Our target was Immunity protein 8.

Target sequence: MEIIDFKTPEFILAEIPIKDGSFNDKRLWVYCPSALSLMEFVCGNDFEAVPINFFTKKEYINTDGVAEEWGIAFTQNNCEATEVDEQALVERAWKFFKSYLEWEDRHIDEERVSKMN

Starting nanobody binder, numbered sequentially like the target: QVQLQESGGGLVQAGGSLRLSCKASGIDFRYAFTTWYRQAPGKERELVALIIFGDITNTVDSVKGRFTISRDNVQNTVYLEMNNLKPEDTAVYYCNARDFETSEQYWGQGTQVTVSS

Structure prediction before any mutation:
């Protein structure tokens, strides 16, 4: 009998419904199980509407060449308790999140091309 | 007005079990990030367990396999099931909730857990 070991992912991305049942696609959450820490990612168009102190802000250039700014904040910061380097975690979380944005952009482009055919 | 009320603490022999409850009014646990913390005399408050998003749960390593966090949406209550208790688990246990939308944080009054050897 072979045992298949499923690794816990480093990051889990989530969209969370607000109380009216809708989703705010300008706010996403990234959870790191090993750091027991939860980060919030906010699109720059909504910075003034969200009362959050950002840890840092990052820039993403989409496939159309348009710059998007994203703010990163800790919703739950347990890096000290789990002995995780806070700055390094945020940099890895950004790389993970950027990969999601790139994946999303490719699927939008593929859908556009499919409809033209 | 948000209120969190912990209950279920007490004195228990080592190896015993307790179930802590955190009942909320004014906030809906379905739309909050919930965490149990504990604080022993002369020590800083430390993370114990969290429940985020729908059913994603985790615990610190020192209680892994012994403590389980869960949520009852009908009763609007979060639980901490504590098994195989040890004298080093002796502390005041606090429930914390953070609203998804507002990012407001709320604390309960705490419940004492004392584990005798």
């Amino acid at each position: 009998m072979e045992i298949i070991d499923f690794k816990t992912p480093e990051f889990i991305l989530a969209e969370i419904p607000i109380k009216d049942g809708s989703f705010n696609d300008k706010r996403l959450w990234v959870y790191c199980p090993s750091a027991l820490s939860l980060m919030e990612f906010v699109c720059g168009n909504d910075f003034e509407a969200v009362p959050i102190n950002f840890f840092t802000k990052k820039e993403y250039i989409n496939t159309d060449g348009v710059a998007e700014e994203w703010g990163i904040a800790f919703t739950q910061n347990n890096c000290e308790a789990t002995e995780v380097d806070e700055q390094a975690l945020v940099e890895r979380a950004w790389k993970f999140f950027k990969s999601y944005l790139e994946w999303e952009d490719r699927h939008i482009d593929e859908e556009r091309v499919s409809k033209m055919n | 007005q948000v209120q969190l009320q912990e209950s279920g603490g007490g004195l228990v022999q080592a190896g015993g079990s307790l179930r802590l409850s955190c009942k909320a009014s004014g906030i809906d646990f379905r739309y909050a990030f919930t965490t149990w913390y504990r604080q022993a005399p002369g020590k800083e408050r430390e993370l114990v367990a969290l429940i985020i998003f729908g059913d994603i749960t985790n615990t610190v390593d020192s209680v892994k396999g012994r403590f389980t966090i869960s949520r009852d949406n009908v009763q609007n209550t979060v639980y901490l099931e504590m098994n195989n208790l040890k004298p080093e688990d002796t502390a005041v246990y606090y429930c914390n909730a953070r609203d998804f939308e507002t990012s407001e944080q709320y604390w309960g009054q705490g419940t004492q857990v004392t584990v005798s050897s």

Every structure and outcome here was predicted by computer, and none was confirmed by experiment.

## Step 1: R98M

We began in the binder's CDR3 with R98M, which came out far behind the starting design in the prediction. The arginine had rested against target T75 and formed a hydrogen bond to its backbone. With methionine, the binder could not be placed on the target with confidence. Methionine is long and flexible too, but its side chain cannot donate a hydrogen bond, which may have been the trouble.

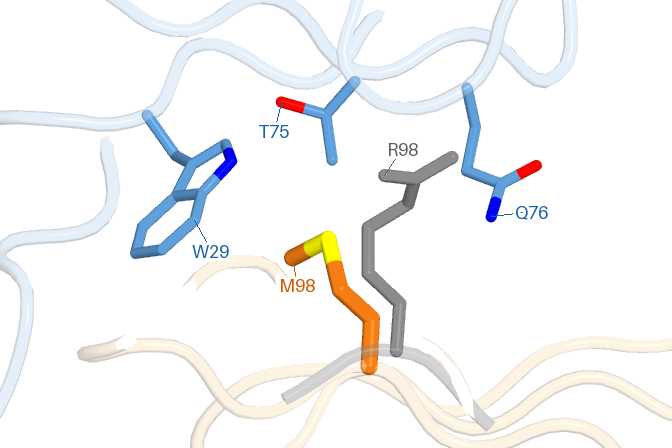
R98M beside target W29, T75 and Q76, with the old side chain in gray, the new one in orange and target residues in blue. Each close-up shows one of several predicted models, with close polar atoms joined by dashes; the discussion ignores those that don't recur across predictions.

## Step 2: T35E

The CDR1 mutation T35E left the ranking about where it was. Threonine had only grazed target Q76, whereas the longer glutamate reached over and lay against it. So we saw a closer contact with no predicted benefit, and T35 stayed.

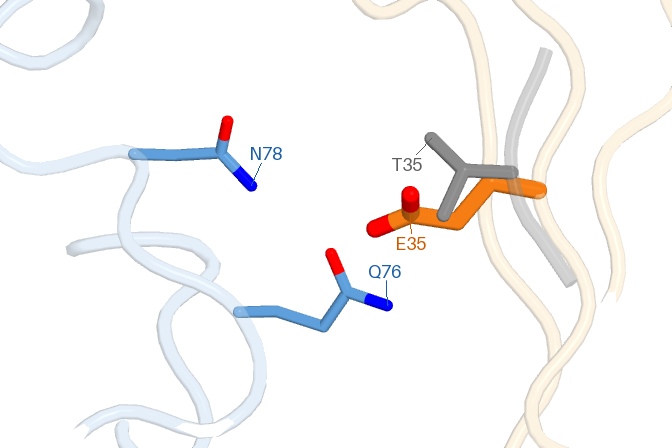
T35E with target Q76 and N78.

## Step 3: N58I

In CDR2, N58I ranked far lower than the starting design. The asparagine had hydrogen-bonded to target Y31 and the backbone of target P33, while also touching target L36. Isoleucine gave no reliable binding arrangement, so there were no new contacts to inspect. Its side chain lacks polar groups and branches close to the backbone, and either feature might have suited this spot poorly.

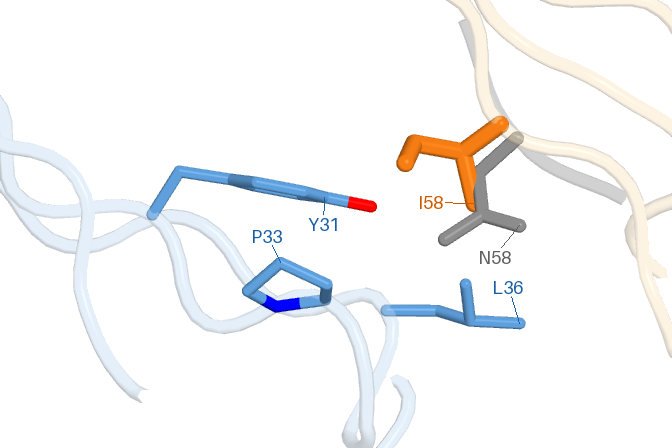
N58I near target Y31, P33 and L36.

## Step 4: L50V and F100Y

This step combined L50V in CDR2 with F100Y in CDR3, and the pair came out ahead in the prediction, becoming the best design so far. Binder L50 had leaned on target Y31 and L36, which the shorter valine scarcely reached. Binder F100 had touched target I16 and made a backbone hydrogen bond to target R27. Tyrosine no longer showed that bond, but spread across target I16, W29 and L38, a nonpolar patch well suited to an aromatic ring.

The neighbors adjusted as well. Binder F33 traded its contacts with target I16, W29 and T75 for target Y31 and Q76, and binder R98 gained a hydrogen bond to target Q76. Because the mutations arrived together, we could credit neither alone.

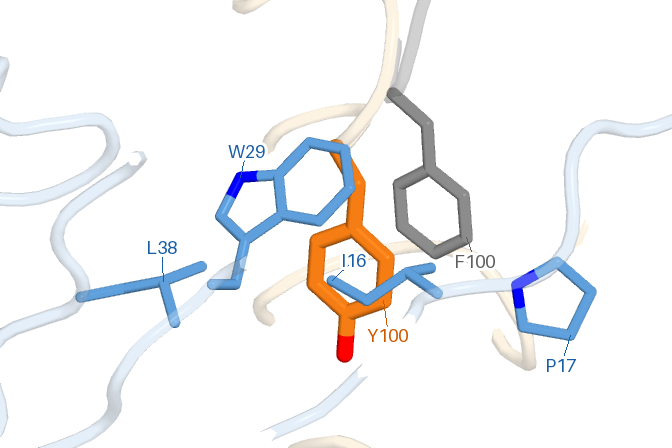
F100Y among target I16, P17, W29 and L38.

## Step 5: E101W

With E101W in CDR3, predicted binding was essentially unchanged from the best design so far. The glutamate had made a backbone hydrogen bond to target R27. Tryptophan preserved it and laid its large ring against target I16, P17, I18 and R27. The contacts did not explain why all that added packing earned nothing, and E101 was retained.

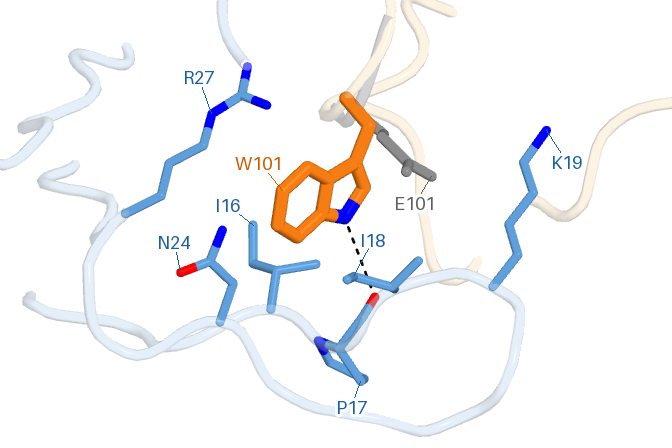
E101W alongside target I16, P17, I18, K19, N24 and R27.

## Step 6: I56D

Predicted binding became weaker with I56D in CDR2, and the mutation was dropped. Isoleucine had nestled against target I12 and Y31, while aspartate hardly met either. The cost could have come from the lost packing, or from placing a negative charge, which prefers water, beside a largely nonpolar surface.

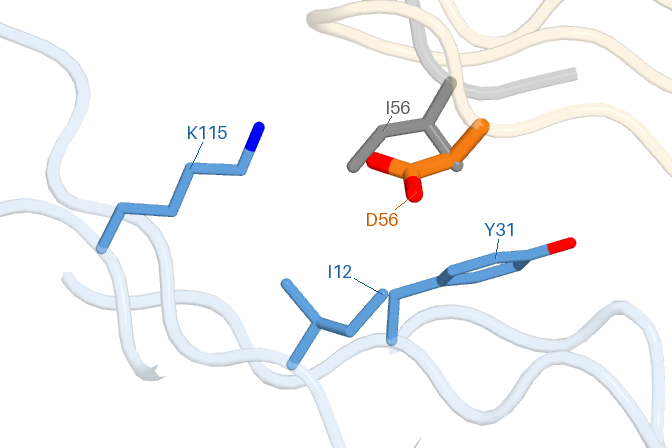
I56D with target I12, Y31 and K115.

## Step 7: N58F

Back at binder position 58, N58F fell far behind in the prediction. In the best design so far, the asparagine hydrogen-bonded to target Y31 and sat against target P33 and L36. Phenylalanine yielded no trustworthy model of the complex. Its ring could not have supplied that hydrogen bond, and apparently offered nothing sufficient in exchange.

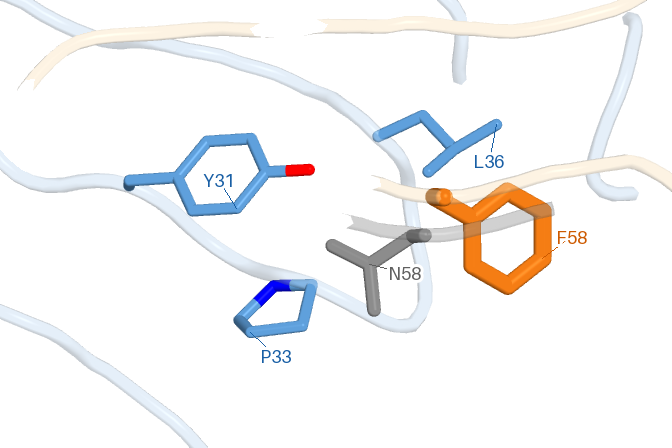
N58F beside target Y31, P33 and L36.

## Step 8: Y31A

Next came the binder's own Y31, in CDR1, where Y31A ranked about level with the best design so far. The tyrosine had touched target I16, and alanine made no consistent contact with the target. Since a whole ring could go with so little effect, that contact probably contributed little. The mutation was not carried forward.

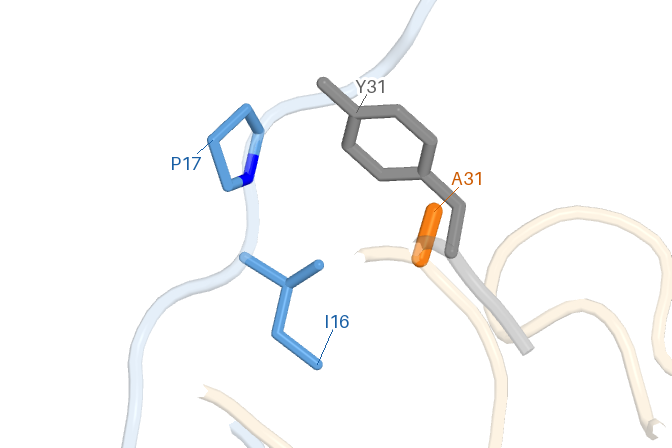
Binder mutation Y31A near target I16 and P17.

## Step 9: F33V

A little further along CDR1, F33V made predicted binding much weaker. Phenylalanine had spanned target Y31, L38 and Q76, and valine held on to Q76 alone. Binder F53 also lost touch with target Y31, and binder R98 lost its hydrogen bond to target Q76.

There were gains elsewhere: binder Y37 hydrogen-bonded to target Q76, binder L47 met target A81, and binder V50 met target L36. These did not compensate, which suggested that the ring filled a space valine could not.

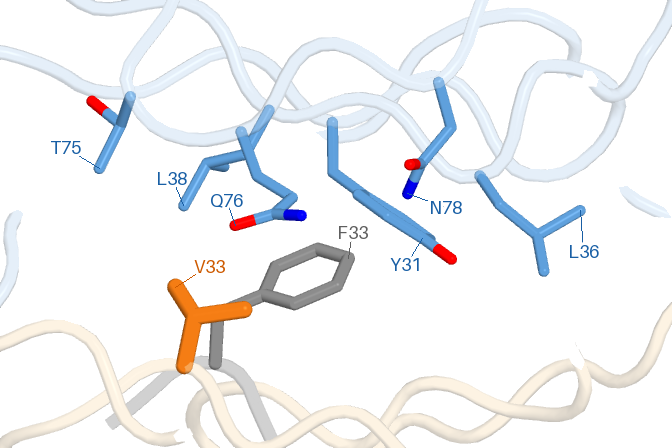
F33V amid target Y31, L36, L38, T75, Q76 and N78.

## Step 10: R98Y

The CDR3 mutation R98Y ranked far below the best design so far. By now the arginine lay against target T75 and hydrogen-bonded to both the T75 backbone and target Q76. Tyrosine left the binder's placement uncertain. Taken with methionine, this suggested that neither a flexible chain nor a ring with a hydroxyl could replace arginine's combination of reach and hydrogen-bond donors.

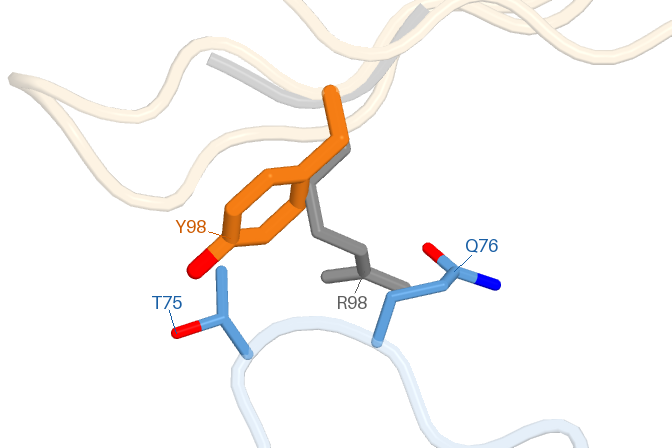
R98Y laid onto the earlier design's pose, with target T75 and Q76.

## Step 11: F33I

Returning to CDR1, F33I came out far behind in the prediction. Isoleucine kept phenylalanine's contacts with target L38 and Q76 and added target T75, but missed target Y31. As with valine, binder Y37 gained a hydrogen bond to target Q76, binder V50 reached target L36, and binder F53 lost target Y31. Being hydrophobic therefore seemed insufficient here, and the size and flat shape of the ring probably mattered.

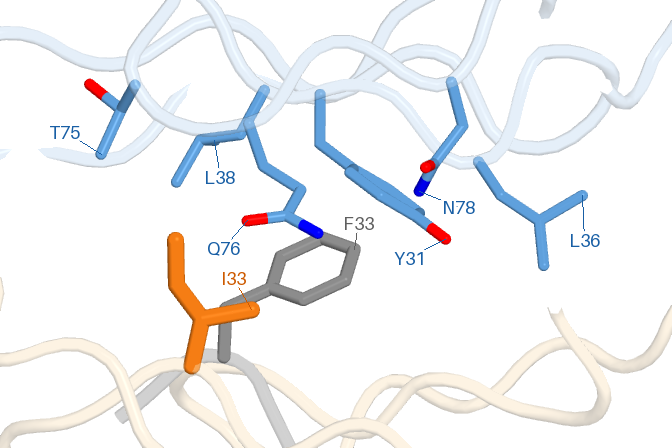
F33I with target Y31, L36, L38, T75, Q76 and N78.

## Step 12: I56N

I56N, in CDR2, made no appreciable difference to the ranking, and I56 stayed. Where isoleucine had packed against target I12 and Y31, asparagine merely brushed I12. This gave us a useful comparison with aspartate, which is nearly the same size. Both gave up the packing, yet only aspartate ranked lower, so its charge was the likelier culprit.

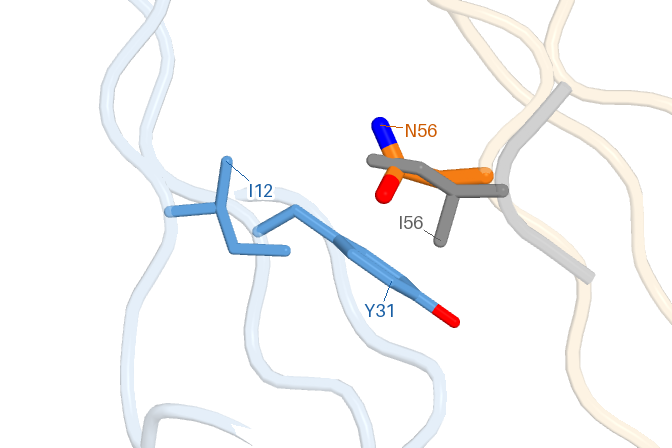
I56N next to target I12 and Y31.

## Step 13: N58W

The CDR2 mutation N58W ranked higher and became part of the best design so far. Asparagine's hydrogen bond to target Y31 and its contact with target P33 disappeared, leaving tryptophan against target L36. Binder F33 picked up target L36 too, and binder R98 settled against target Q76. Meanwhile, binder L47 lost target L36, binder F53 lost target L38, and binder I56 lost target Y31.

So the asparagine's hydrogen bond was dispensable after all. Perhaps the broad indole ring covered the leucine in a way isoleucine and phenylalanine could not, although the contacts did not really explain so sharp a difference.

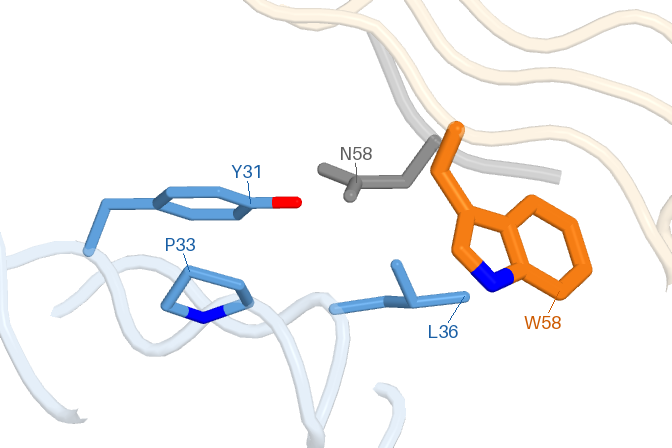
N58W with target Y31, P33 and L36.

## Step 14: F53N

Staying in CDR2, we saw much weaker predicted binding with F53N. The phenylalanine had covered target A14, I16 and Y31, and with asparagine no convincing complex emerged. A small polar amide was presumably a poor substitute for a ring on such a water-avoiding surface, and F53 remained.

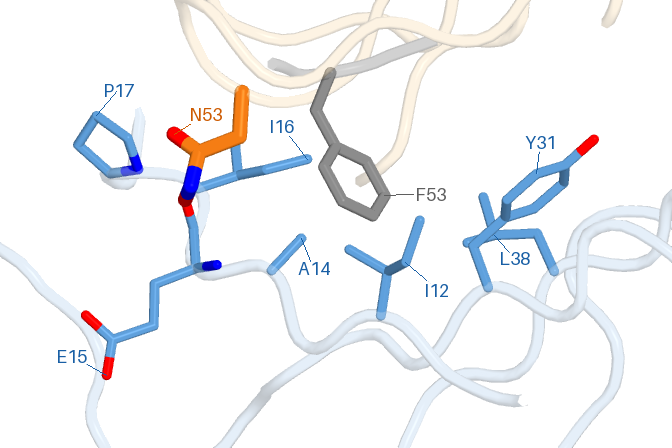
F53N among target residues including I12, A14, I16, Y31 and L38.

## Step 15: E101W

E101W came up again, now in the design carrying W58, and it landed far behind in the prediction. The glutamate had still made its backbone hydrogen bond to target R27, but this time the tryptophan variant had no dependable placement. The only sequence difference from step 5 was N58W, in another loop. The contacts did not reveal why that mattered, but a mutation tolerated in one design had proved costly in its successor.

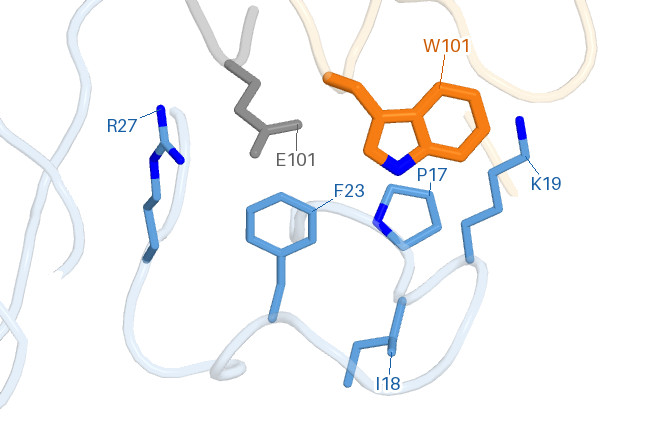
E101W near target P17, I18, K19, F23 and R27.

## Step 16: S103H

Further along CDR3, S103H strengthened predicted binding and was carried into the best design so far. Serine had only skimmed target T75. Histidine hydrogen-bonded to target E40 and T75 and pressed against target I52 and T75. Elsewhere, binder Y31 shifted from target I16 to P17, and binder F33 let go of target L36.

Histidine offers a flat ring along with nitrogens that can donate or accept hydrogen bonds. That combination plausibly suited a site with acidic, polar and nonpolar groups lying beyond serine's easy reach.

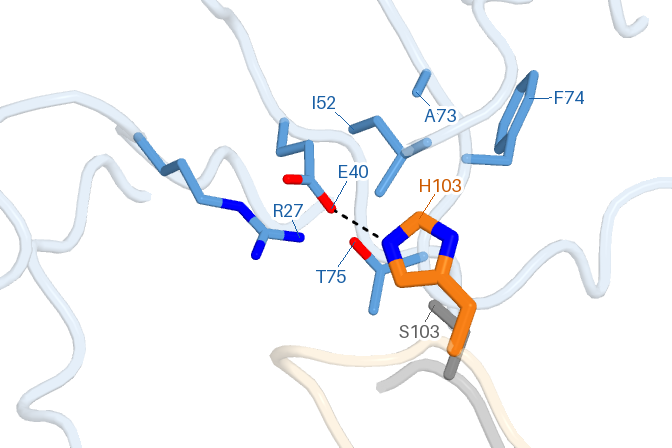
S103H with target R27, E40, I52, A73, F74 and T75.

## Step 17: E101I

With E101I in CDR3, the design ranked far lower, so glutamate stayed. E101 had made its backbone hydrogen bond to target R27, while the isoleucine variant could not be positioned with any certainty. A backbone bond does not require a particular side chain, so the contacts left this unexplained. Possibly, once W58 was present, the loop had less tolerance for a bulky hydrophobic residue here.

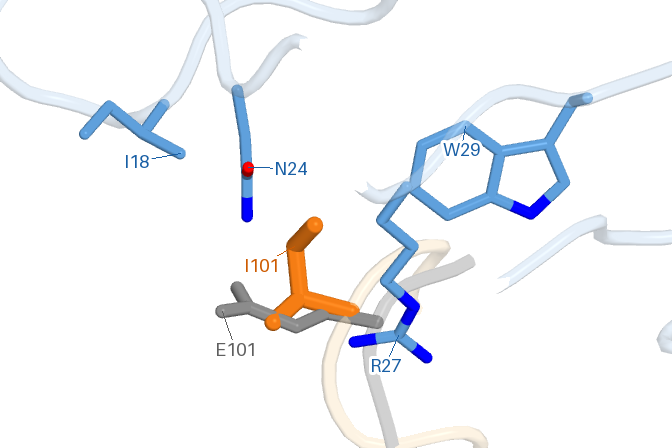
E101I beside target I18, N24, R27 and W29.

## What the predictions favored

The best design overall carried L50V, N58W, F100Y and S103H. It ranked far higher than the start, and its interface was predicted with confidence.

Final sequence: QVQLQESGGGLVQAGGSLRLSCKASGIDFRYAFTTWYRQAPGKERELVAVIIFGDITWTVDSVKGRFTISRDNVQNTVYLEMNNLKPEDTAVYYCNARDYETHEQYWGQGTQVTVSS

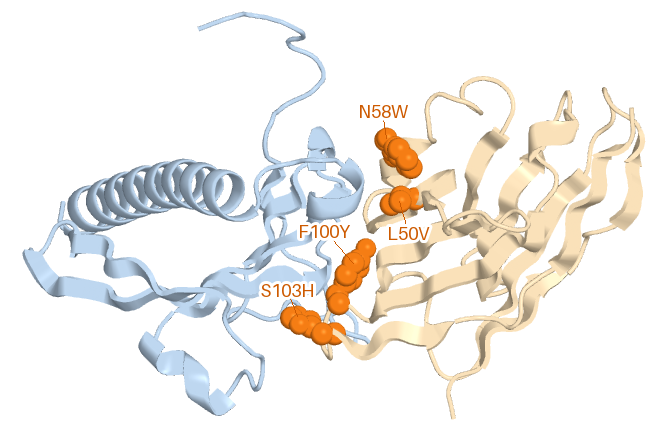
The whole final complex, with the target in pale blue, the binder in pale orange and side chains that differ from the start as orange spheres.

So what did this target want from a binder? The predictions favored aromatic side chains across its nonpolar surface. Binder F33 lay against target Y31, L38 and Q76, and binder F53 covered target A14, I16 and L38, with neither tolerating the smaller replacements tried. Position 58 did best with tryptophan against target L36. Binder Y100 sat on target I16 and L38, although its benefit was seen only together with V50.

Alongside those rings, the predictions favored side chains able to reach out and form hydrogen bonds: binder R98 to the target's T75 backbone and Q76, and binder H103 to target E40 and T75. Binder E101, with its backbone bond to target R27, was best left alone.

The things to avoid in the binder were valine or isoleucine at 33, asparagine at 53, a negative charge at 56, isoleucine or phenylalanine at 58, methionine or tyrosine at 98, and bulky hydrophobic residues at 101 once W58 was in place. Extra contact alone did not ensure stronger predicted binding, and each side chain appeared to need a fit with both its patch of the target and the rest of the binder.